# Mutating a minibinder against TonB

The target was the energy transducer TonB from Pseudomonadota.

Target sequence: MRWLRQPNGDDYVRFYPQRAMERDQEGSATVECIVDANGRLSCTIISEDPPGWGFGEATLRIARQFQVAPQTSDGRPTQGGRIRRTIRWQLQ

Starting binder sequence: SAYERIEGKLTSERARRALRKLARFIRRHGERDVDAFLAYLAREIEKTRGMSLEEQVRAIVRIVDRNLPIPVQSFAQLHWLLKVIIEALRQ

A model of the two together, with the target as the first chain:
Amino acid sequence: MRWLRQPNGDDYVRFYPQRAMERDQEGSATVECIVDANGRLSCTIISEDPPGWGFGEATLRIARQFQVAPQTSDGRPTQGGRIRRTIRWQLQ
Amino acid sequence: SAYERIEGKLTSERARRALRKLARFIRRHGERDVDAFLAYLAREIEKTRGMSLEEQVRAIVRIVDRNLPIPVQSFAQLHWLLKVIIEALRQ
């Protein structure tokens, strides 16, 4: 997939849930995304583990930093493409 | 070694574990001479003592990033490891 925009390292630091960072809490979340007409990801939270620490919302914030090229290298639209992602939020 | 010199200044097991993890992190991301890199970071940590904790941690993260190919997903881990170690060294 050709990316016009991707999250940087600072995004992973600043979007780490603050309560989790302060408590040394780690976790993960899975999102499922559809590529929209502008190449942005429209995502829903599938799971978060553990719940209650904001890892789902953090993963949605990371997903918003992506923008895919609107066409593949052979000219096909990327709109409607399906992406499932698991982000691990690690400190140790 | 630089590892032993830094470790000797740490008074908590949490900080010593963070140092071990930092050394592994540095090696994992392509540094063959981990001890020389730790010596370099120790000098940079000393040079930046006048900054706030958060400013200092960010400065050292940038130094690591400029010298090693750090995947973006690893920045939170790097930040945490450095925060634990630097905070302990400032005590």

All structures and binding effects described here were computed, not measured.

## Round 1: R14L and A76I

Binder R14, in helix 2, formed a salt bridge with target D24, while binder A76, in helix 5, rested against target Y16. Compared with the starting baseline, R14L with A76I was predicted to reduce affinity sharply. No reliable binding pose emerged. Losing the charge pair or crowding Y16 with a branched side chain could each have been responsible.

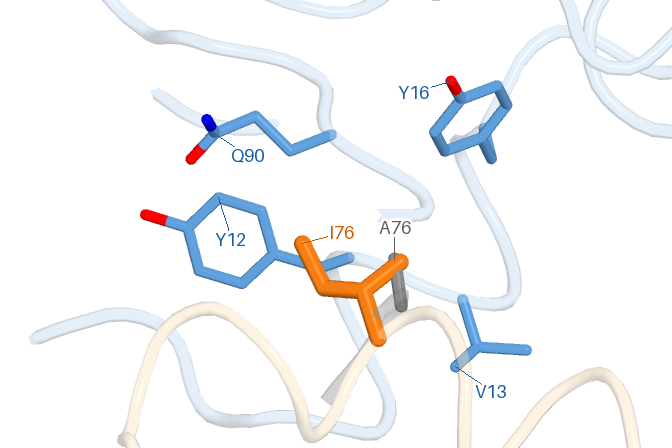
A76I near target Y12, V13, Y16 and Q90, with the old side chain gray, the new one orange and target residues blue. These views use one predicted model apiece and draw its polar contacts as dashes; the discussion ignores those that don't recur across predictions.

## Round 2: R14E and K21A

These mutations replaced binder R14, the partner of target D24, and binder K21, which touched target Q92. Their computed effect on binding was strongly unfavorable. The variant could not be placed with confidence. Glutamate may have been repelled by D24, although the shortened lysine could also have mattered.

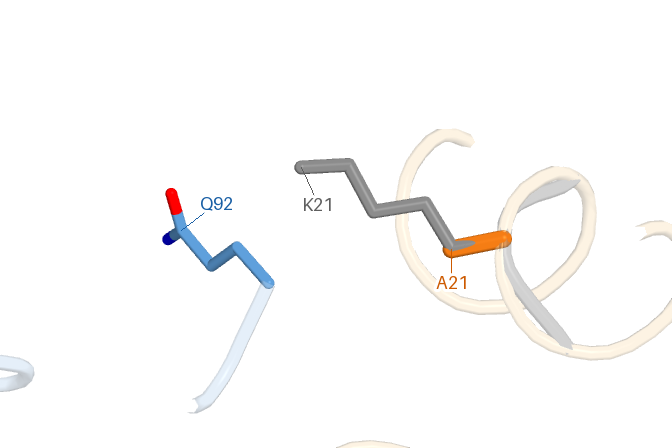
K21A near target Q92, with the variant overlaid on the earlier design's pose.

## Round 3: F75H and Q77H

In helix 5, binder F75 lay against target G9, and binder Q77 touched target L91 and hydrogen-bonded to the Q92 backbone. With both histidines introduced, predicted binding improved, and this variant became the baseline.

H75 stayed against G9, while H77 kept glutamine's contacts and added a hydrogen bond to the L91 backbone. The pose also shifted: target D24 lost its bonds to binder R14 and W80 and paired with binder K21, while binder F25 and R28 replaced K21 against target Q92. Histidine's combination of a flat ring and hydrogen-bonding nitrogens may have suited the target's exposed backbone, but neither mutation could be credited alone.

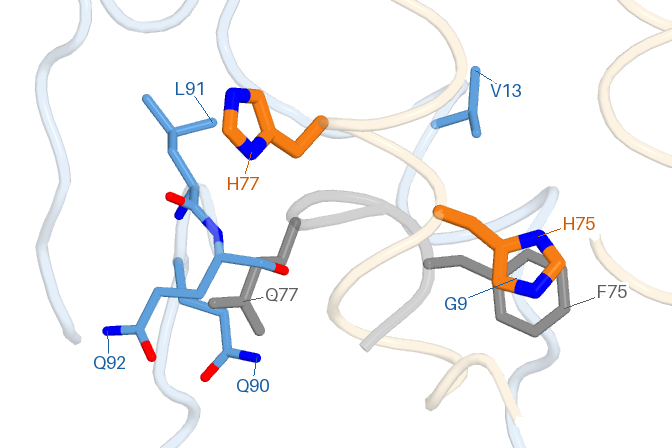
Q77H and F75H with target G9, V13, Q90, L91 and Q92.

## Round 4: F25A and H75W

Binder F25, in helix 2, leaned on target Q92, and binder H75 on target G9. With F25A and H75W, the binder was predicted to bind far more loosely. Its position on the target was uncertain. Alanine may have removed useful packing, or tryptophan may have been too bulky beside G9.

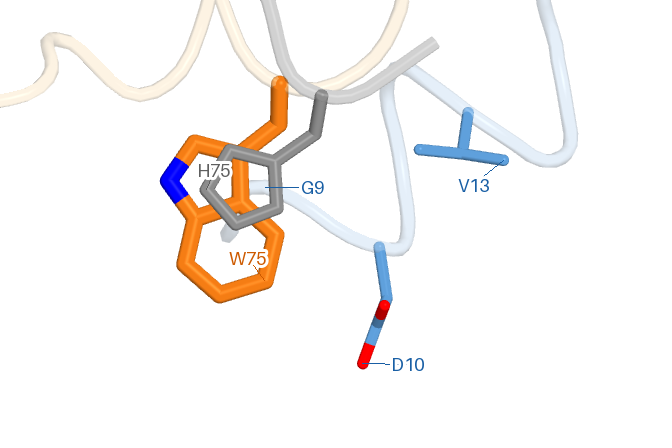
H75W beside target G9, D10 and V13.

## Round 5: S74Q and H75N

Binder S74, in helix 5, hydrogen-bonded to target Q90 and the Q92 backbone, while binder H75 covered target G9. The binder bearing S74Q and H75N fell far short of the baseline in predicted binding.

Q74 only grazed Q90 and Q92, although N75 still met G9 and binder H77 gained contact with Q92. Glutamine was perhaps too long to reproduce serine's bonds, and losing the ring at 75 may have added to the cost.

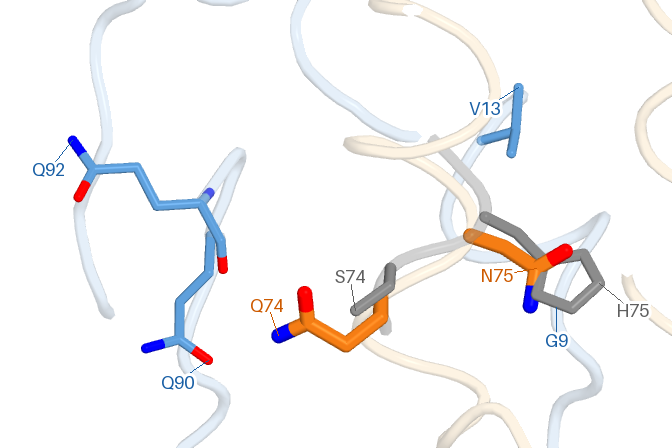
H75N and S74Q with target G9, V13, Q90 and Q92.

## Round 6: Q73M

Binder Q73, in helix 5, sat against target Y12 and Q90. For the Q73M variant, modelled binding deteriorated greatly. Methionine retained only Y12, and binder S74 lost its hydrogen bond to Q90. Glutamine's polar amide probably helped organize this patch in a way that a hydrophobic side chain of similar length could not.

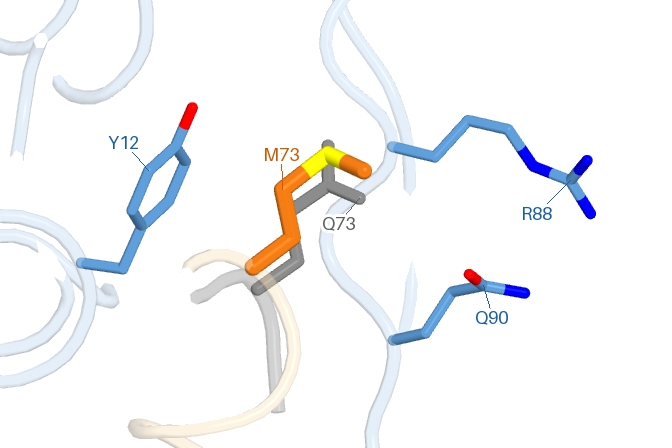
Q73M with target Y12, R88 and Q90.

## Round 7: H75L

This mutation changed only binder H75, which rested on target G9. Relative to the baseline, H75L was predicted to lower affinity steeply. It yielded no dependable pose. Because phenylalanine had made this contact in the starting design, hydrophobicity alone seemed an unlikely cause. A flat ring may fit against glycine better than branched leucine does.

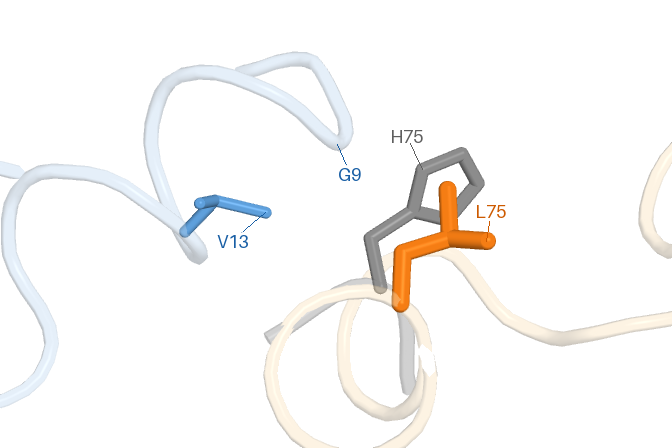
H75L beside target G9 and V13.

## Round 8: R28Q and R58N

Binder R28, in helix 2, touched and hydrogen-bonded to target Q92, and binder R58, in helix 4, formed a salt bridge with target D10. The predicted effect of R28Q with R58N was roughly neutral, and the baseline was kept.

Q28 scarcely reached Q92, N58 had no persistent target contact, and binder H77 lost its bond to the Q92 backbone. These interactions apparently contributed little overall, perhaps because water competes well for exposed polar groups.

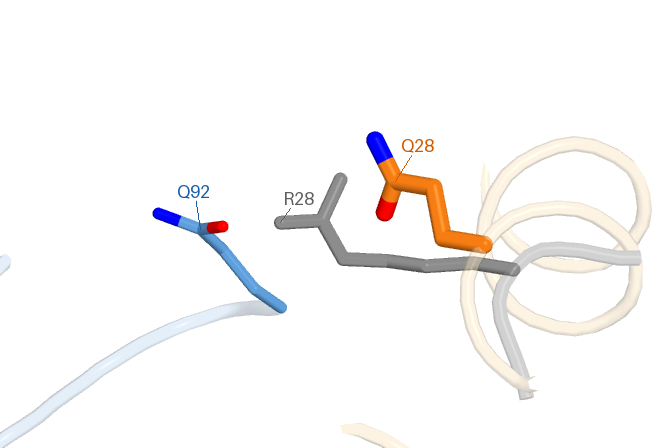
R28Q beside target Q92.

## Round 9: E31A and S74T

Binder E31, in a loop, had no lasting target contact, whereas binder S74 hydrogen-bonded to target Q90 and the Q92 backbone. When E31A and S74T were introduced, predicted binding improved greatly, and both entered the baseline.

A31 likewise made no steady contact, while T74 nestled against target Q90, L91 and Q92 without serine's hydrogen bonds. Target Q92 also lost its contact with binder F25 and its backbone bond to binder H77. Threonine's extra methyl group plausibly improved packing enough to outweigh these losses, but an indirect contribution from E31A could not be excluded.

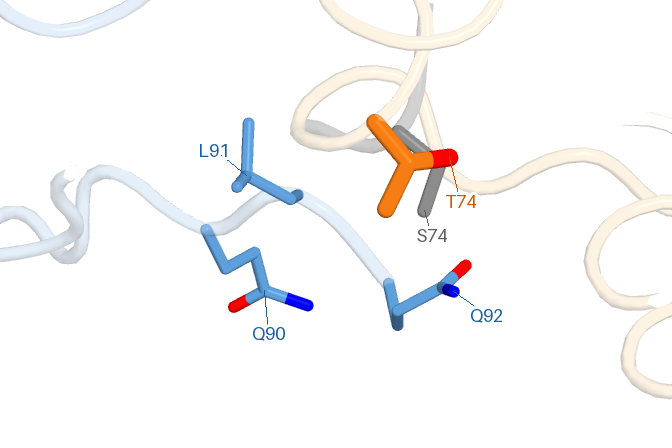
S74T with target Q90, L91 and Q92.

## Round 10: K21L and A76R

Binder K21 paired with target D24, and binder A76 abutted target Y16. With K21L and A76R, the binder was expected to hold the target much more loosely. No trustworthy pose was found. Leucine could not form the salt bridge, and arginine may not have fitted where alanine had.

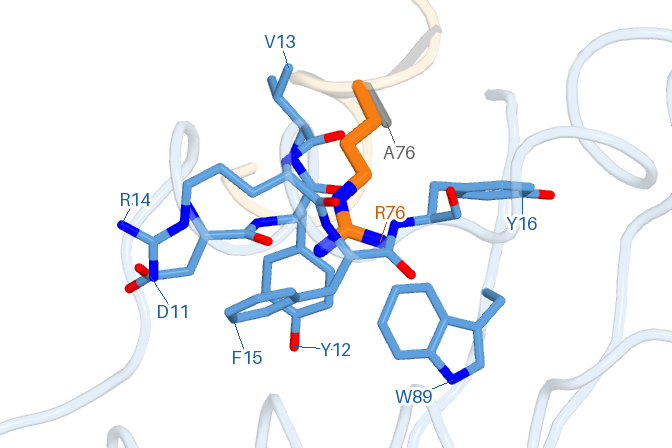
A76R overlaid on the earlier design's pose, near target residues including Y12, V13, Y16 and W89.

## Round 11: Q73F and A76Q

Binder Q73 contacted target Y12 and Q90, and binder A76 met target Y16. In the predictions, the binder carrying Q73F and A76Q underperformed the baseline by a wide margin. Its placement was unresolved. Both mutations added bulk, so crowding was plausible, as was a penalty for losing the amide at 73.

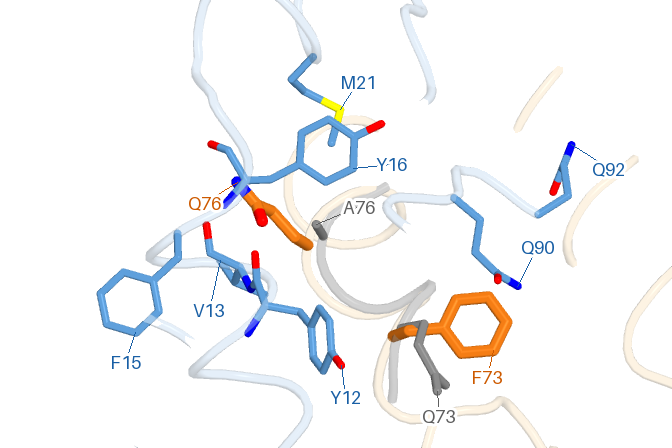
Q73F and A76Q overlaid on the earlier design's pose, near target residues including Y12, Y16 and Q90.

## Round 12: A76Y

Here binder A76, next to target Y16, was mutated alone. For A76Y, predicted binding deteriorated severely. No convincing pose remained to inspect. Together with the paired mutations to isoleucine, arginine and glutamine, this suggested that position 76 had to stay small for helix 5 to approach the target closely.

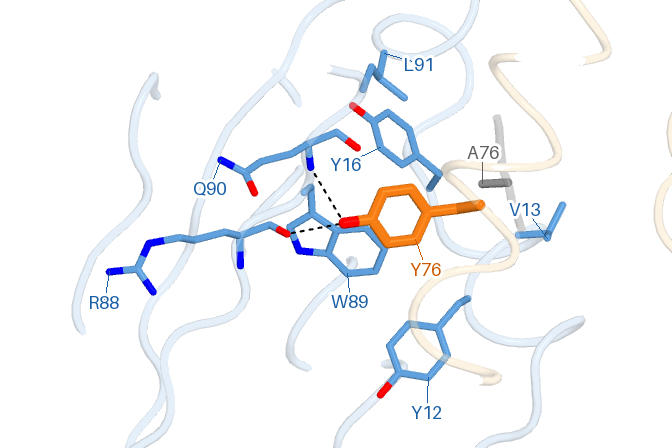
A76Y among target Y12, V13, Y16 and R88 through L91.

## Round 13: V72L

Binder V72, in helix 5, fitted against target N8, G9 and Y12. Compared with the baseline, V72L was predicted to cause a large drop in affinity. Leucine kept N8 and Y12 but lost G9. Both side chains are hydrophobic, so shape probably mattered: valine is shorter and branches closer to the backbone.

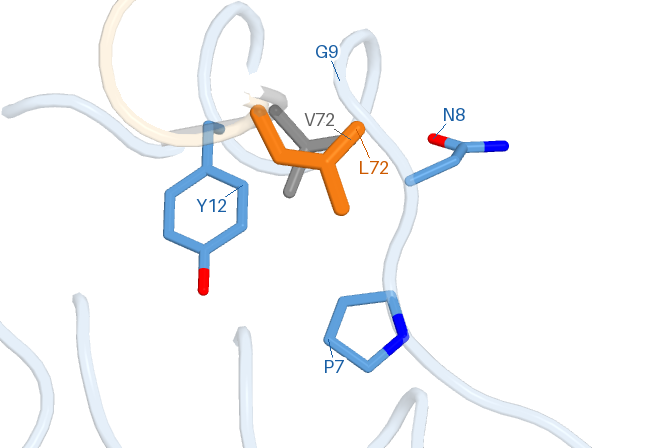
V72L with target P7, N8, G9 and Y12.

## Round 14: Q73N and H77Q

Binder Q73 touched target Y12 and Q90, while binder H77 lay against target L91 and bonded to its backbone. The computed effect of Q73N with H77Q was highly unfavorable.

N73 kept Y12 and hydrogen-bonded to Q90, and Q77 contacted target L91 and Q92, bonding to both backbones. However, binder T74 lost its packing against Q90, L91 and Q92. The new hydrogen bonds apparently could not compensate for a neighbor's poorer fit.

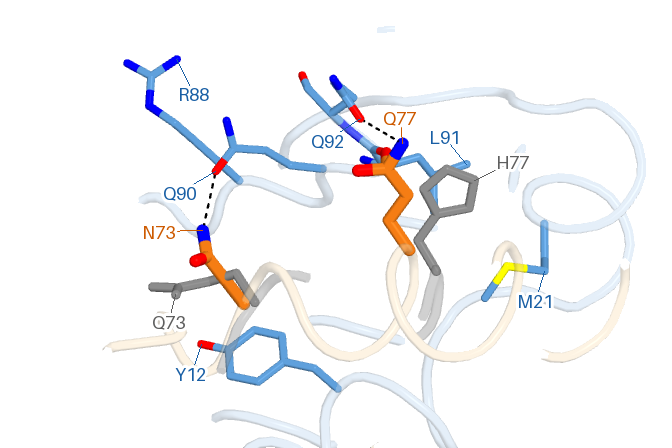
H77Q and Q73N with target Y12, M21, R88, Q90, L91 and Q92.

## Round 15: W80Y

In the baseline, binder W80 in helix 5 rested on target M21 and E22. Once W80Y was introduced, modelled binding strengthened, and the mutation was carried forward. Tyrosine touched the same residues, so the contacts did not explain the gain. Its smaller ring and hydroxyl may have suited this partly polar surface.

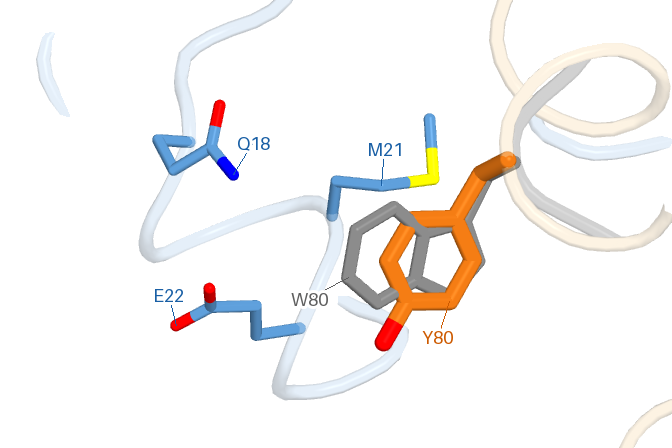
W80Y with target Q18, M21 and E22.

## Round 16: Q73S and H75R

Binder Q73 lay against target Y12 and Q90, and binder H75 against target G9. With Q73S and H75R, the binder was predicted to bind much less tightly than the baseline. The complex could not be modelled reliably. Serine may have been too short to span Y12 and Q90, and flexible, charged arginine may have been a poor substitute for a compact ring.

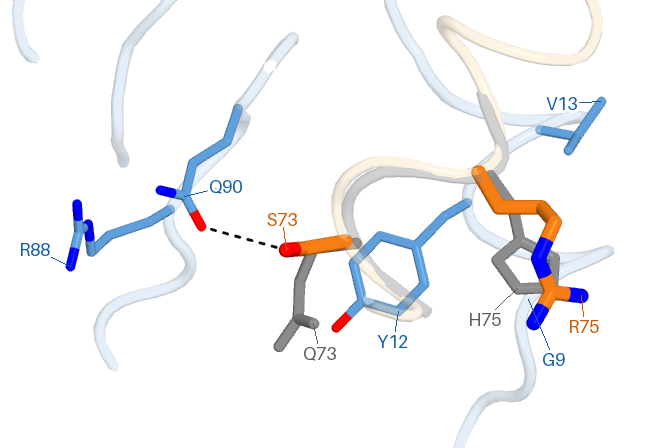
Q73S and H75R with target G9, Y12, V13, R88 and Q90.

## The design with E31A, S74T, F75H, Q77H and W80Y

The best design was the baseline established in round 15. It was predicted to bind far better than the start, and its interface was modelled with confidence.

Final binder sequence: SAYERIEGKLTSERARRALRKLARFIRRHGARDVDAFLAYLAREIEKTRGMSLEEQVRAIVRIVDRNLPIPVQTHAHLHYLLKVIIEALRQ

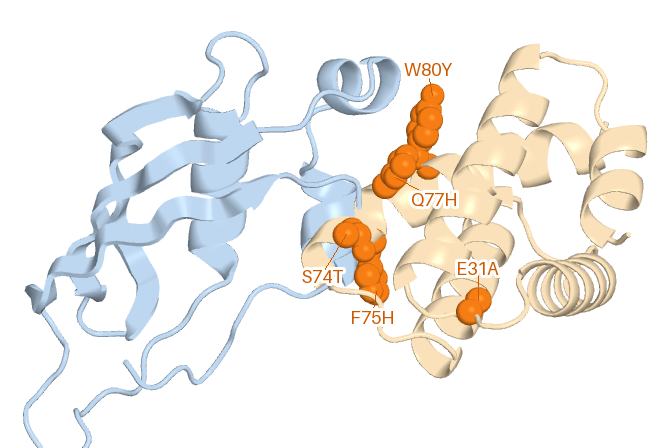
The final complex, with the target pale blue, the binder pale orange and side chains that differ from the start as orange spheres.

## What TonB wanted from a binder

The predictions favored an interface carried by binder helix 5. Against the target's N8 to Y16 stretch, they preferred compact side chains: valine at 72 on N8, G9 and Y12, a modest flat ring such as histidine at 75 on G9, and alanine at 76 on Y16. Binder H79 touched target V13 but was never varied.

Against target Q90 to Q92, the favored combination was glutamine at 73, threonine at 74 and histidine at 77, which joined close packing with a hydrogen bond to the L91 backbone. Tyrosine was preferred to tryptophan at 80, against target M21 and E22. Binder K21's salt bridge to target D24 was never tested alone, while binder R28 and R58 could be replaced together with little predicted change.

The predictions argued against enlarging positions 72 or 76, replacing glutamine at 73, giving up the compact ring at 75, or trading the packing at 74 for extra hydrogen bonds nearby.